# Nanobody design review: a recombinase catalytic domain protein

The target was a resolvase/invertase-type recombinase catalytic domain-containing protein.

Target sequence: MRQSITALHKGRDWMDRERDLHARFHPDEIRVEMDPLVRLMNDRRYVLDRCLTRIEAAGRVPRVCLYLFAARGIEPAHSCDAARDYALQEGWQISTLQAFTDPFGVTDPLLRPGWSAVRHQIRAGFIDGVVALTHSVISPHVDEYELQLALVEESGGFVALVTPETAGTAS

Starting nanobody, numbered sequentially along the chain: QLQLVESGGGLVQAGGSMRLSCAASRNITLYSVGWHRQAPGKQRELVAKIIAGFIDYADSVKGRFTISRDNTKNTVYLQMNSLKVEDTAVYYCAARRWRSDGYYWGQGTQVTVSS

Predicted complex (target, then binder):
Amino acid sequence: MRQSITALHKGRDWMDRERDLHARFHPDEIRVEMDPLVRLMNDRRYVLDRCLTRIEAAGRVPRVCLYLFAARGIEPAHSCDAARDYALQEGWQISTLQAFTDPFGVTDPLLRPGWSAVRHQIRAGFIDGVVALTHSVISPHVDEYELQLALVEESGGFVALVTPETAGTAS
Amino acid sequence: QLQLVESGGGLVQAGGSMRLSCAASRNITLYSVGWHRQAPGKQRELVAKIIAGFIDYADSVKGRFTISRDNTKNTVYLQMNSLKVEDTAVYYCAARRWRSDGYYWGQGTQVTVSS
Repeated sequence: MRQSITALHKGRDWMDRERDLHARFHPDEIRVEMDPLVRLMNDRRYVLDRCLTRIEAAGRVPRVCLYLFAARGIEPAHSCDAARDYALQEGWQISTLQAFTDPFGVTDPLLRPGWSAVRHQIRAGFIDGVVALTHSVISPHVDEYELQLALVEESGGFVALVTPETAGTAS
Repeated sequence: QLQLVESGGGLVQAGGSMRLSCAASRNITLYSVGWHRQAPGKQRELVAKIIAGFIDYADSVKGRFTISRDNTKNTVYLQMNSLKVEDTAVYYCAARRWRSDGYYWGQGTQVTVSS
């Protein structure tokens, strides 16, 4: 016996099927119902809010680390200050390890030791989440970024960004 | 549409080994892929899950089962060693994109462990 989520295909997924068919016939054409990055921002915020609600219900203050990726022409100290200020403004505690840094040049976050350490700290329960300046600090490639958001959620934590993925209004 | 096809099930004696395969109809690099099992009269339970470098196992199978993936073949494997009679179940492959509306399921493959 096999169970299928066929209701998702029938009532709610016709747009997804239509988009899949469209992409197959017009592979070069840009066709989006929603900007993928906006979708990831919304999902990241959902996970963040869920985590904060759980932590508050437990009577705790969120504990975070900072993540820094050396950008071309940008000193890590400036990014560190911005991420620290964000966490303090939110009333969050910053872990005694404070920050994890990866050097410019290693673009795949799966290969970065600092980012791997962040995910390990979250999974181990030492921190609830991570603060980074922008999504491109994690990865400028939407698919790689999505995967990292998924892995952080699987580890039980959240990602907060000083500057959100798009110029949308904060809620 | 993502389609998943399980294979590799069958009859095996207790203490034996078996390898299940889950072949996907498209690239699954961004999917969380898991093996679930359902014994007669019991609820379906997650056995093992893989997403990129993250792997998680049910306590009942840790040390005996190994999940792995071959991205070039769009295939996820479950190597089952030291099989026990209580491992007898229909094994299902399931896949989900991060925070998508639902899971894609295979049709299942029967694993029977005889004493």

All structures and outcomes here were predicted by computer, and none was measured in an experiment.

## CDR2 and the CDR3 aromatic site

The first variant, p.Ile55Leu, altered a CDR2 residue that only grazed target Arg123. Predicted affinity was essentially unchanged, and the starting design was kept. Although the binder shifted, leucine made the same glancing contact, probably leaving little to distinguish the two isomers.

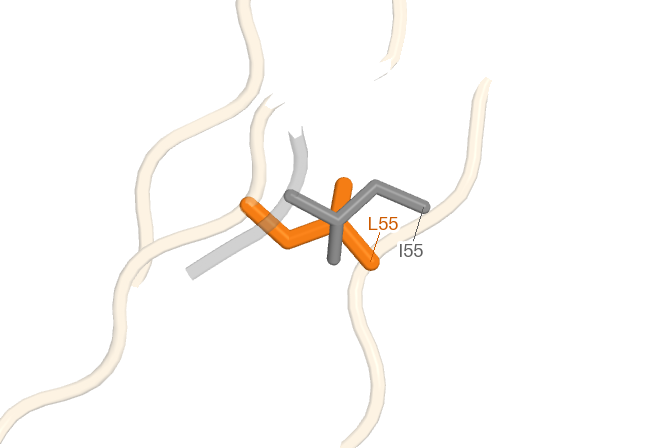
Close-up of p.Ile55Leu, with the old side chain gray and the new one orange; target residues, blue in close-ups, are too distant to appear here. Each close-up shows one of several predicted models, with close polar atoms joined by dashes; a bond that most other predictions lack is treated as absent in the text.

In CDR3, p.Trp98Phe replaced a tryptophan that lay against target Leu40, Asp43, Glu146, Leu149 and Ala150 and hydrogen-bonded to Glu153. Predicted affinity increased, making this the best design so far. Phenylalanine gave up the hydrogen bond but reached target Arg44 and Val47, and in the adjusted pose binder Arg96 formed salt bridges with target Glu153 and Glu154. The smaller ring may have fitted better between the helices.

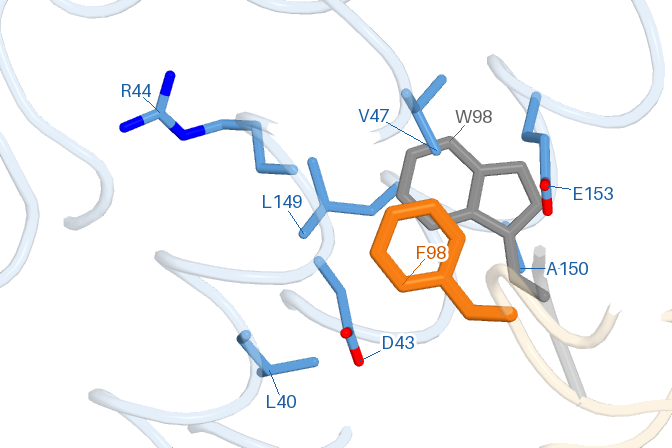
p.Trp98Phe among target Leu40, Arg44, Val47, Leu149 and Glu153, with the old binder overlaid on the new pose.

Next, p.Phe98Arg put a charged side chain where the ring had touched target Leu40, Val47, Leu149 and their neighbors. The substitution was predicted to be severely damaging. No reliable complex emerged, plausibly because this partly hydrophobic site could not accommodate a buried charge.

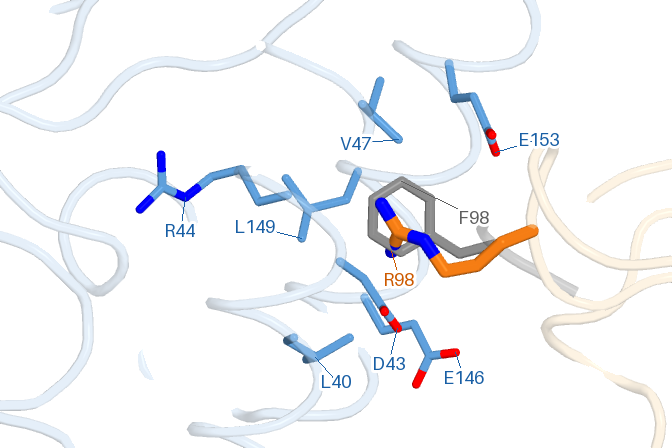
p.Phe98Arg superimposed on the earlier pose, near target Leu40, Asp43, Val47 and Leu149.

The CDR2 substitution p.Gly53Asp added a side chain at a position with no consistent target contact. The modelled interaction got stronger, and Asp53 was carried forward alongside Phe98. It formed a salt bridge with target Arg119, while binder Phe54 settled against target Arg123 and Glu154. The new charge pair was the likely benefit.

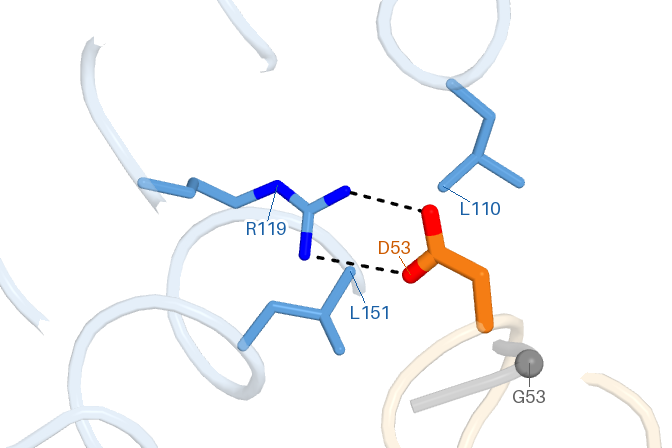
p.Gly53Asp with target Leu110, Arg119 and Leu151, the old binder overlaid on the new pose.

## The helical face around target Glu153 and Glu154

With p.Arg97Ser/p.Arg99Gly, two CDR3 arginines were removed. Arg97 had formed salt bridges with target Asp143 and Glu146 but sat near Arg39; binder Arg99 had touched target Asp43 and Tyr46 and paired with Glu153, close to Arg50. Predicted affinity rose, and this became the best design so far. The Gly99 backbone hydrogen-bonded to target Glu153, which Ser97 only brushed. In CDR1, Leu30 gained packing against target Glu146 and Leu147, and binder Ser32 hydrogen-bonded to target Glu154. Less bulk and charge repulsion may have allowed a better seating, though neither substitution was tested alone.

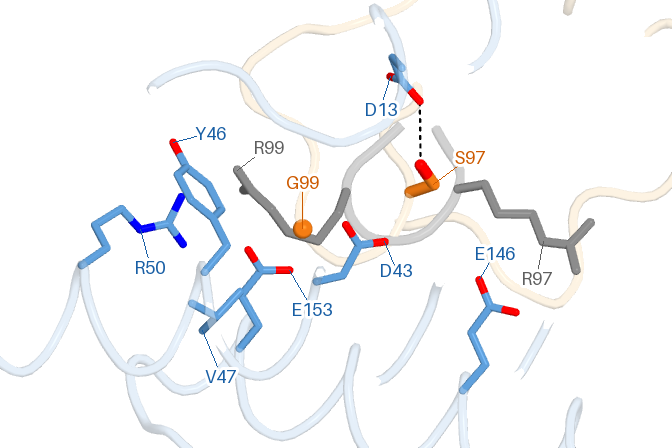
p.Arg97Ser/p.Arg99Gly beside target Asp43, Tyr46, Arg50, Glu146 and Glu153.

Variant p.Ile51Gln changed a CDR2 residue resting on target Leu147, Leu151 and Glu154. It was expected to be a much weaker binder. Glutamine merely skimmed the helix, the pose moved, and binder Asp53 lost its salt bridge to target Arg119. A polar amide was probably a poor match for the two leucines.

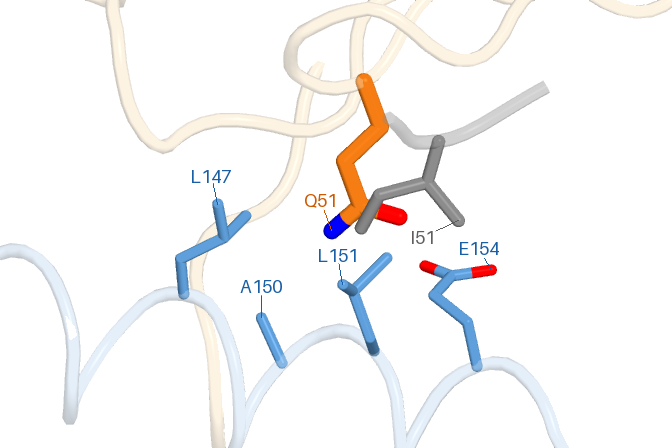
p.Ile51Gln facing target Leu147, Ala150, Leu151 and Glu154.

## Polar contacts and aromatic rings in CDR2 and CDR3

In p.Asp101Glu/p.Gly102Lys, the original CDR3 aspartate had packed against and hydrogen-bonded to target Tyr46 and paired with Arg50, while the glycine had no stable partner. The pair was predicted to be tolerated, but was not adopted. Glu101 kept both tyrosine contacts without the salt bridge, and Lys102 stayed free. That bridge may have been dispensable, or offset by a new one between binder Arg96 and target Glu154.

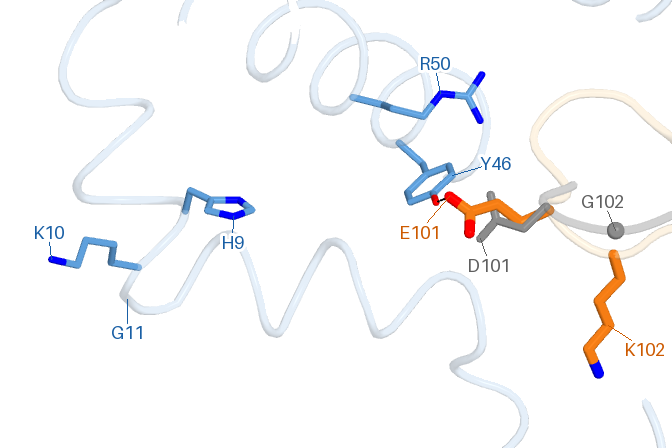
p.Asp101Glu/p.Gly102Lys with target Lys10, Tyr46 and Arg50.

The CDR2 pair p.Lys49His/p.Asp56Glu replaced a lysine salt-bridged to target Glu154 and an aspartate in marginal contact with target Arg123. Predicted affinity decreased. His49 offered Glu154 only a hydrogen bond, and Glu56 found no lasting contact. Losing the charge pair seemed the likelier cause, although the substitutions were not separated.

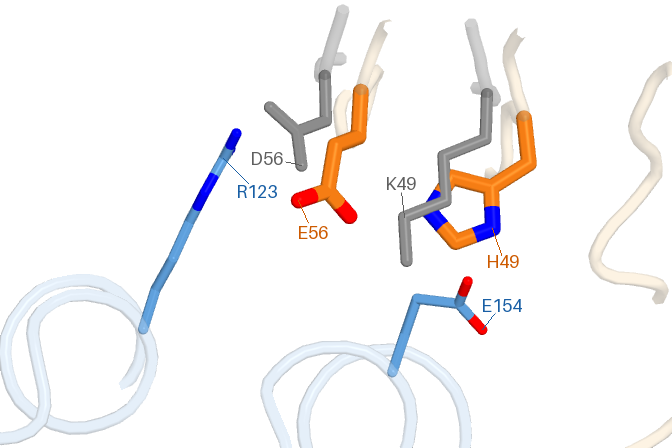
p.Lys49His/p.Asp56Glu near target Arg123 and Glu154.

Variant p.Phe98Trp/p.Asp101Phe enlarged the ring lying against target Val47, Leu149 and Ala150, and replaced the aspartate that engaged target Tyr46 and Arg50. The modelled interaction got far weaker. Trp98 still filled its site and hydrogen-bonded to target Glu153, but Phe101 lost both partners and only grazed target Glu29. Since tryptophan had already fared worse than phenylalanine at 98, both substitutions may have contributed.

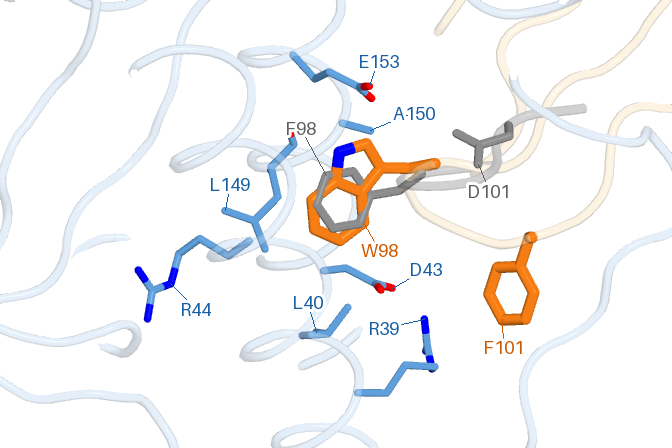
p.Phe98Trp/p.Asp101Phe with target Leu40, Asp43, Leu149 and Glu153, the old binder overlaid on the new pose.

For p.Phe54His/p.Ser97Gly, the starting points were a CDR2 ring against target Arg123 and Glu154 and a CDR3 serine just reaching target Glu153. Predicted affinity held about level, so the best design so far stood. His54 preserved the packing and added a hydrogen bond to target Ser155, while Gly97 remained peripheral. This polar patch apparently accepted either ring.

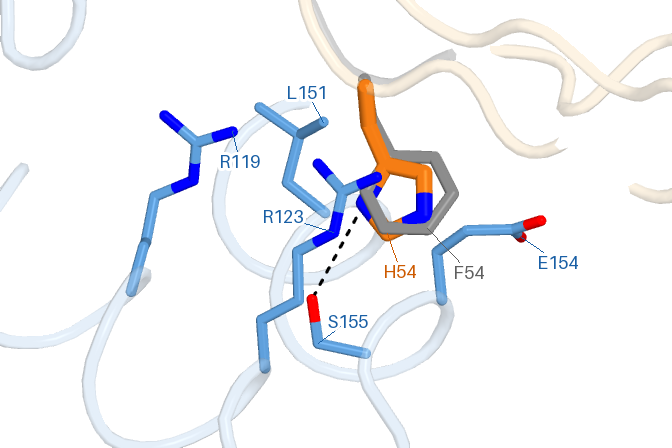
p.Phe54His beside target Arg123, Glu154 and Ser155.

## The surface around target Leu147

In CDR1, p.Leu30Tyr exchanged a leucine that contacted target Asp143, Glu146 and Leu147. Predicted affinity fell. Tyrosine still touched Asp143 and Leu147 but no longer Glu146, suggesting that its rigid ring followed the helix surface less well.

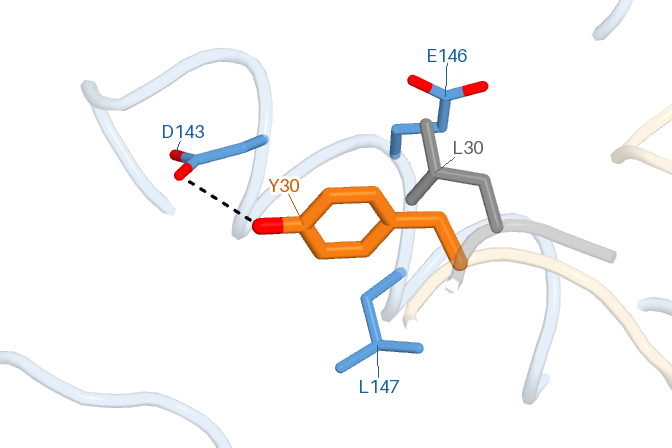
p.Leu30Tyr against target Asp143, Glu146 and Leu147.

The combination p.Ile51Leu/p.Gly99Leu altered the isoleucine on target Leu147 and Leu151 and the glycine whose backbone bonded to target Glu153. This variant was expected to be a weaker binder. Leu51 retained its packing, and Leu99 reached target Asp43, Tyr46 and Val47, but the backbone hydrogen bond disappeared and binder Phe98 lost touch with target Arg44. The extra packing may not have repaid the disturbance to CDR3, though a cost from Leu51 could not be excluded.

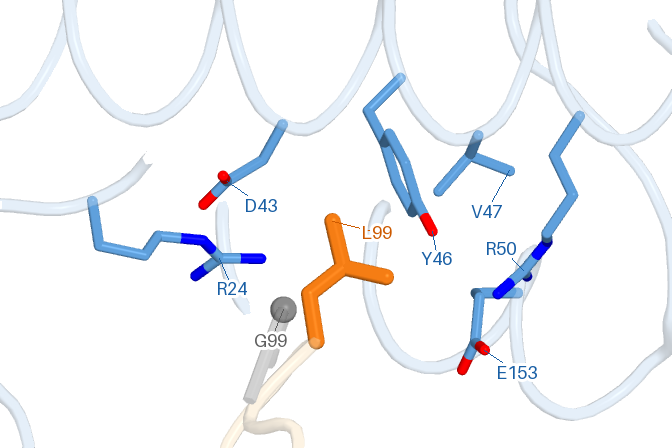
p.Gly99Leu among target Asp43, Tyr46, Val47 and Glu153, with the old binder overlaid on the new pose.

## CDR3 and its neighboring loops

Variant p.Gly99Leu/p.Asp101Pro changed the residues linking CDR3 to target Glu153, Tyr46 and Arg50. Predicted affinity fell sharply. Leu99 touched only target Asp43, Pro101 had no steady partner, and binder Ser32 lost its bond to target Glu154. Removing a flexible glycine while adding a rigid proline probably reshaped the loop.

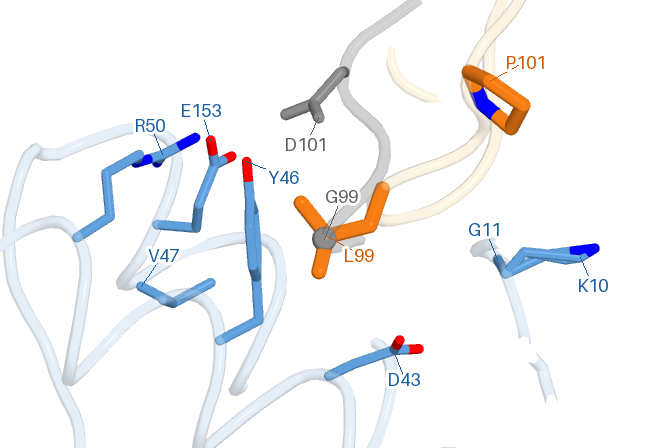
p.Gly99Leu/p.Asp101Pro near target Asp43, Tyr46, Arg50 and Glu153.

In p.Lys49Arg/p.Gly99Val, the replaced residues had supplied a salt bridge to target Glu154 and a backbone hydrogen bond to target Glu153, respectively. The pair was predicted to be highly damaging. The binder could not be placed with confidence, so no contacts explained the result. Branched valine may have restricted the loop, but the bulkier arginine could also have mattered.

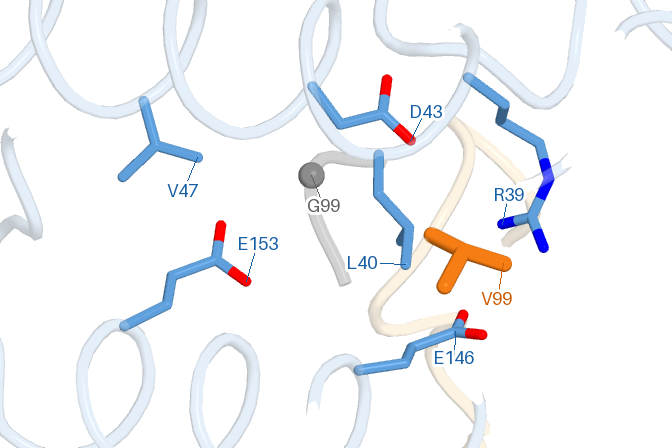
p.Gly99Val superimposed on the earlier pose, with target Asp43, Val47 and Glu153.

Two side chains were shortened in p.Ile51Val/p.Asp101Gly: one had covered target Leu147, Leu151 and Glu154, and the other had held target Tyr46 and Arg50. The modelled interaction got much weaker. Val51 no longer reached Leu147, and Gly101 made no persistent contact. New contacts from binder Ser100 to target Asp43 and Tyr46 apparently failed to compensate.

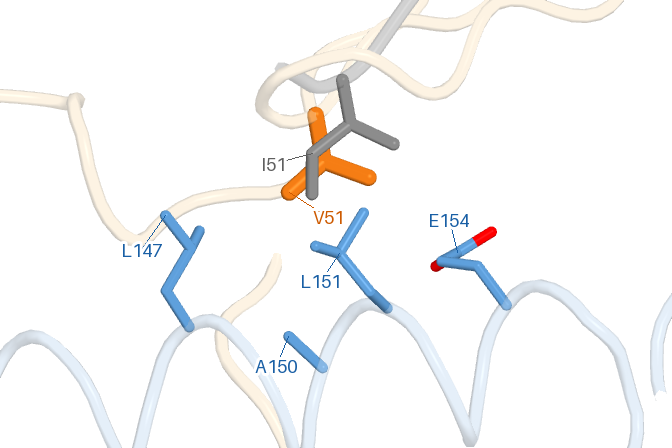
p.Ile51Val facing target Leu147, Ala150, Leu151 and Glu154.

With p.Asp53Tyr/p.Phe98Leu, the binder exchanged its salt-bridge partner for target Arg119 and the ring lying between target Val47 and Leu149. A large decrease in predicted affinity followed. There was no trustworthy pose to inspect; loss of the charge pair, the aromatic packing or both may have been responsible.

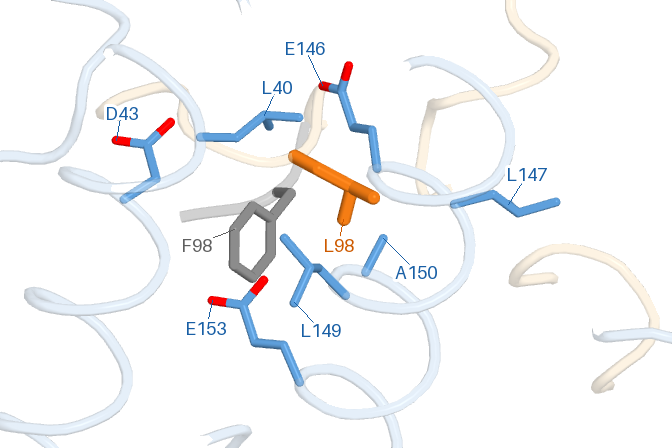
p.Phe98Leu superimposed on the earlier pose, among target Leu40, Asp43, Leu149 and Ala150.

Variant p.Ser32His/p.Gly99Lys enlarged two small residues, in CDR1 and CDR3, that had hydrogen-bonded to target Glu154 and Glu153, respectively. It was expected to be a far weaker binder. Its position on the target was unresolved, so crowding at either site remained only a possible explanation.

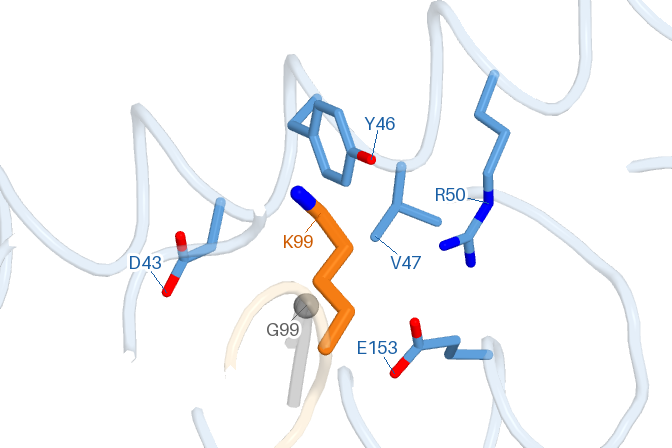
p.Gly99Lys superimposed on the earlier pose, near target Asp43, Tyr46, Arg50 and Glu153.

## The whole interface

The best design overall carried p.Gly53Asp/p.Arg97Ser/p.Trp98Phe/p.Arg99Gly. Its interface was confidently modelled, and its predicted affinity was far above that of the start.

Final nanobody: QLQLVESGGGLVQAGGSMRLSCAASRNITLYSVGWHRQAPGKQRELVAKIIADFIDYADSVKGRFTISRDNTKNTVYLQMNSLKVEDTAVYYCAARSFGSDGYYWGQGTQVTVSS

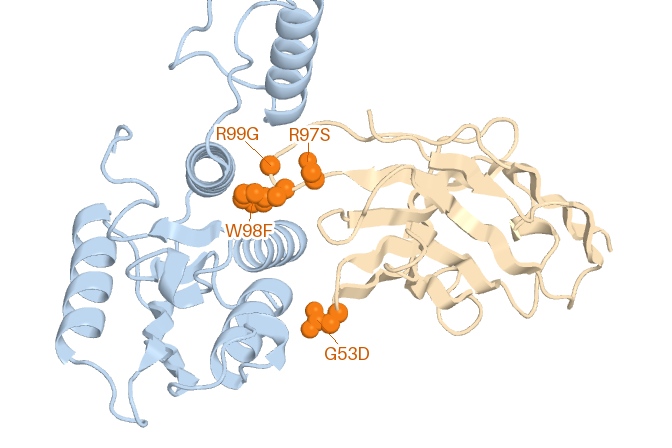
The final complex, with the target pale blue, the binder pale orange and side chains differing from the start shown as orange spheres.

The predictions favored a binder with closely fitted hydrophobic side chains: Phe98 against target Val47, Leu149 and Ala150, Ile51 and Ala52 over target Leu147 and Leu151, and Leu30 alongside. Around these, they favored binder Asp53 paired with target Arg119, binder Lys49 and Ser32 engaging target Glu154, and an acidic residue at binder position 101 bonding to target Tyr46. They also preferred a small residue at binder position 97 together with Gly99, whose backbone reached target Glu153. Conservative changes at binder positions 54 and 55 were tolerated.

Within the binder, the predictions argued against arginine at 98, glutamine at 51 and tyrosine at 30. Every variant that replaced Gly99 or removed the acid at 101 also had lower predicted affinity, although that evidence, like the evidence for positions 32, 49, 54 and 97, came only from paired substitutions.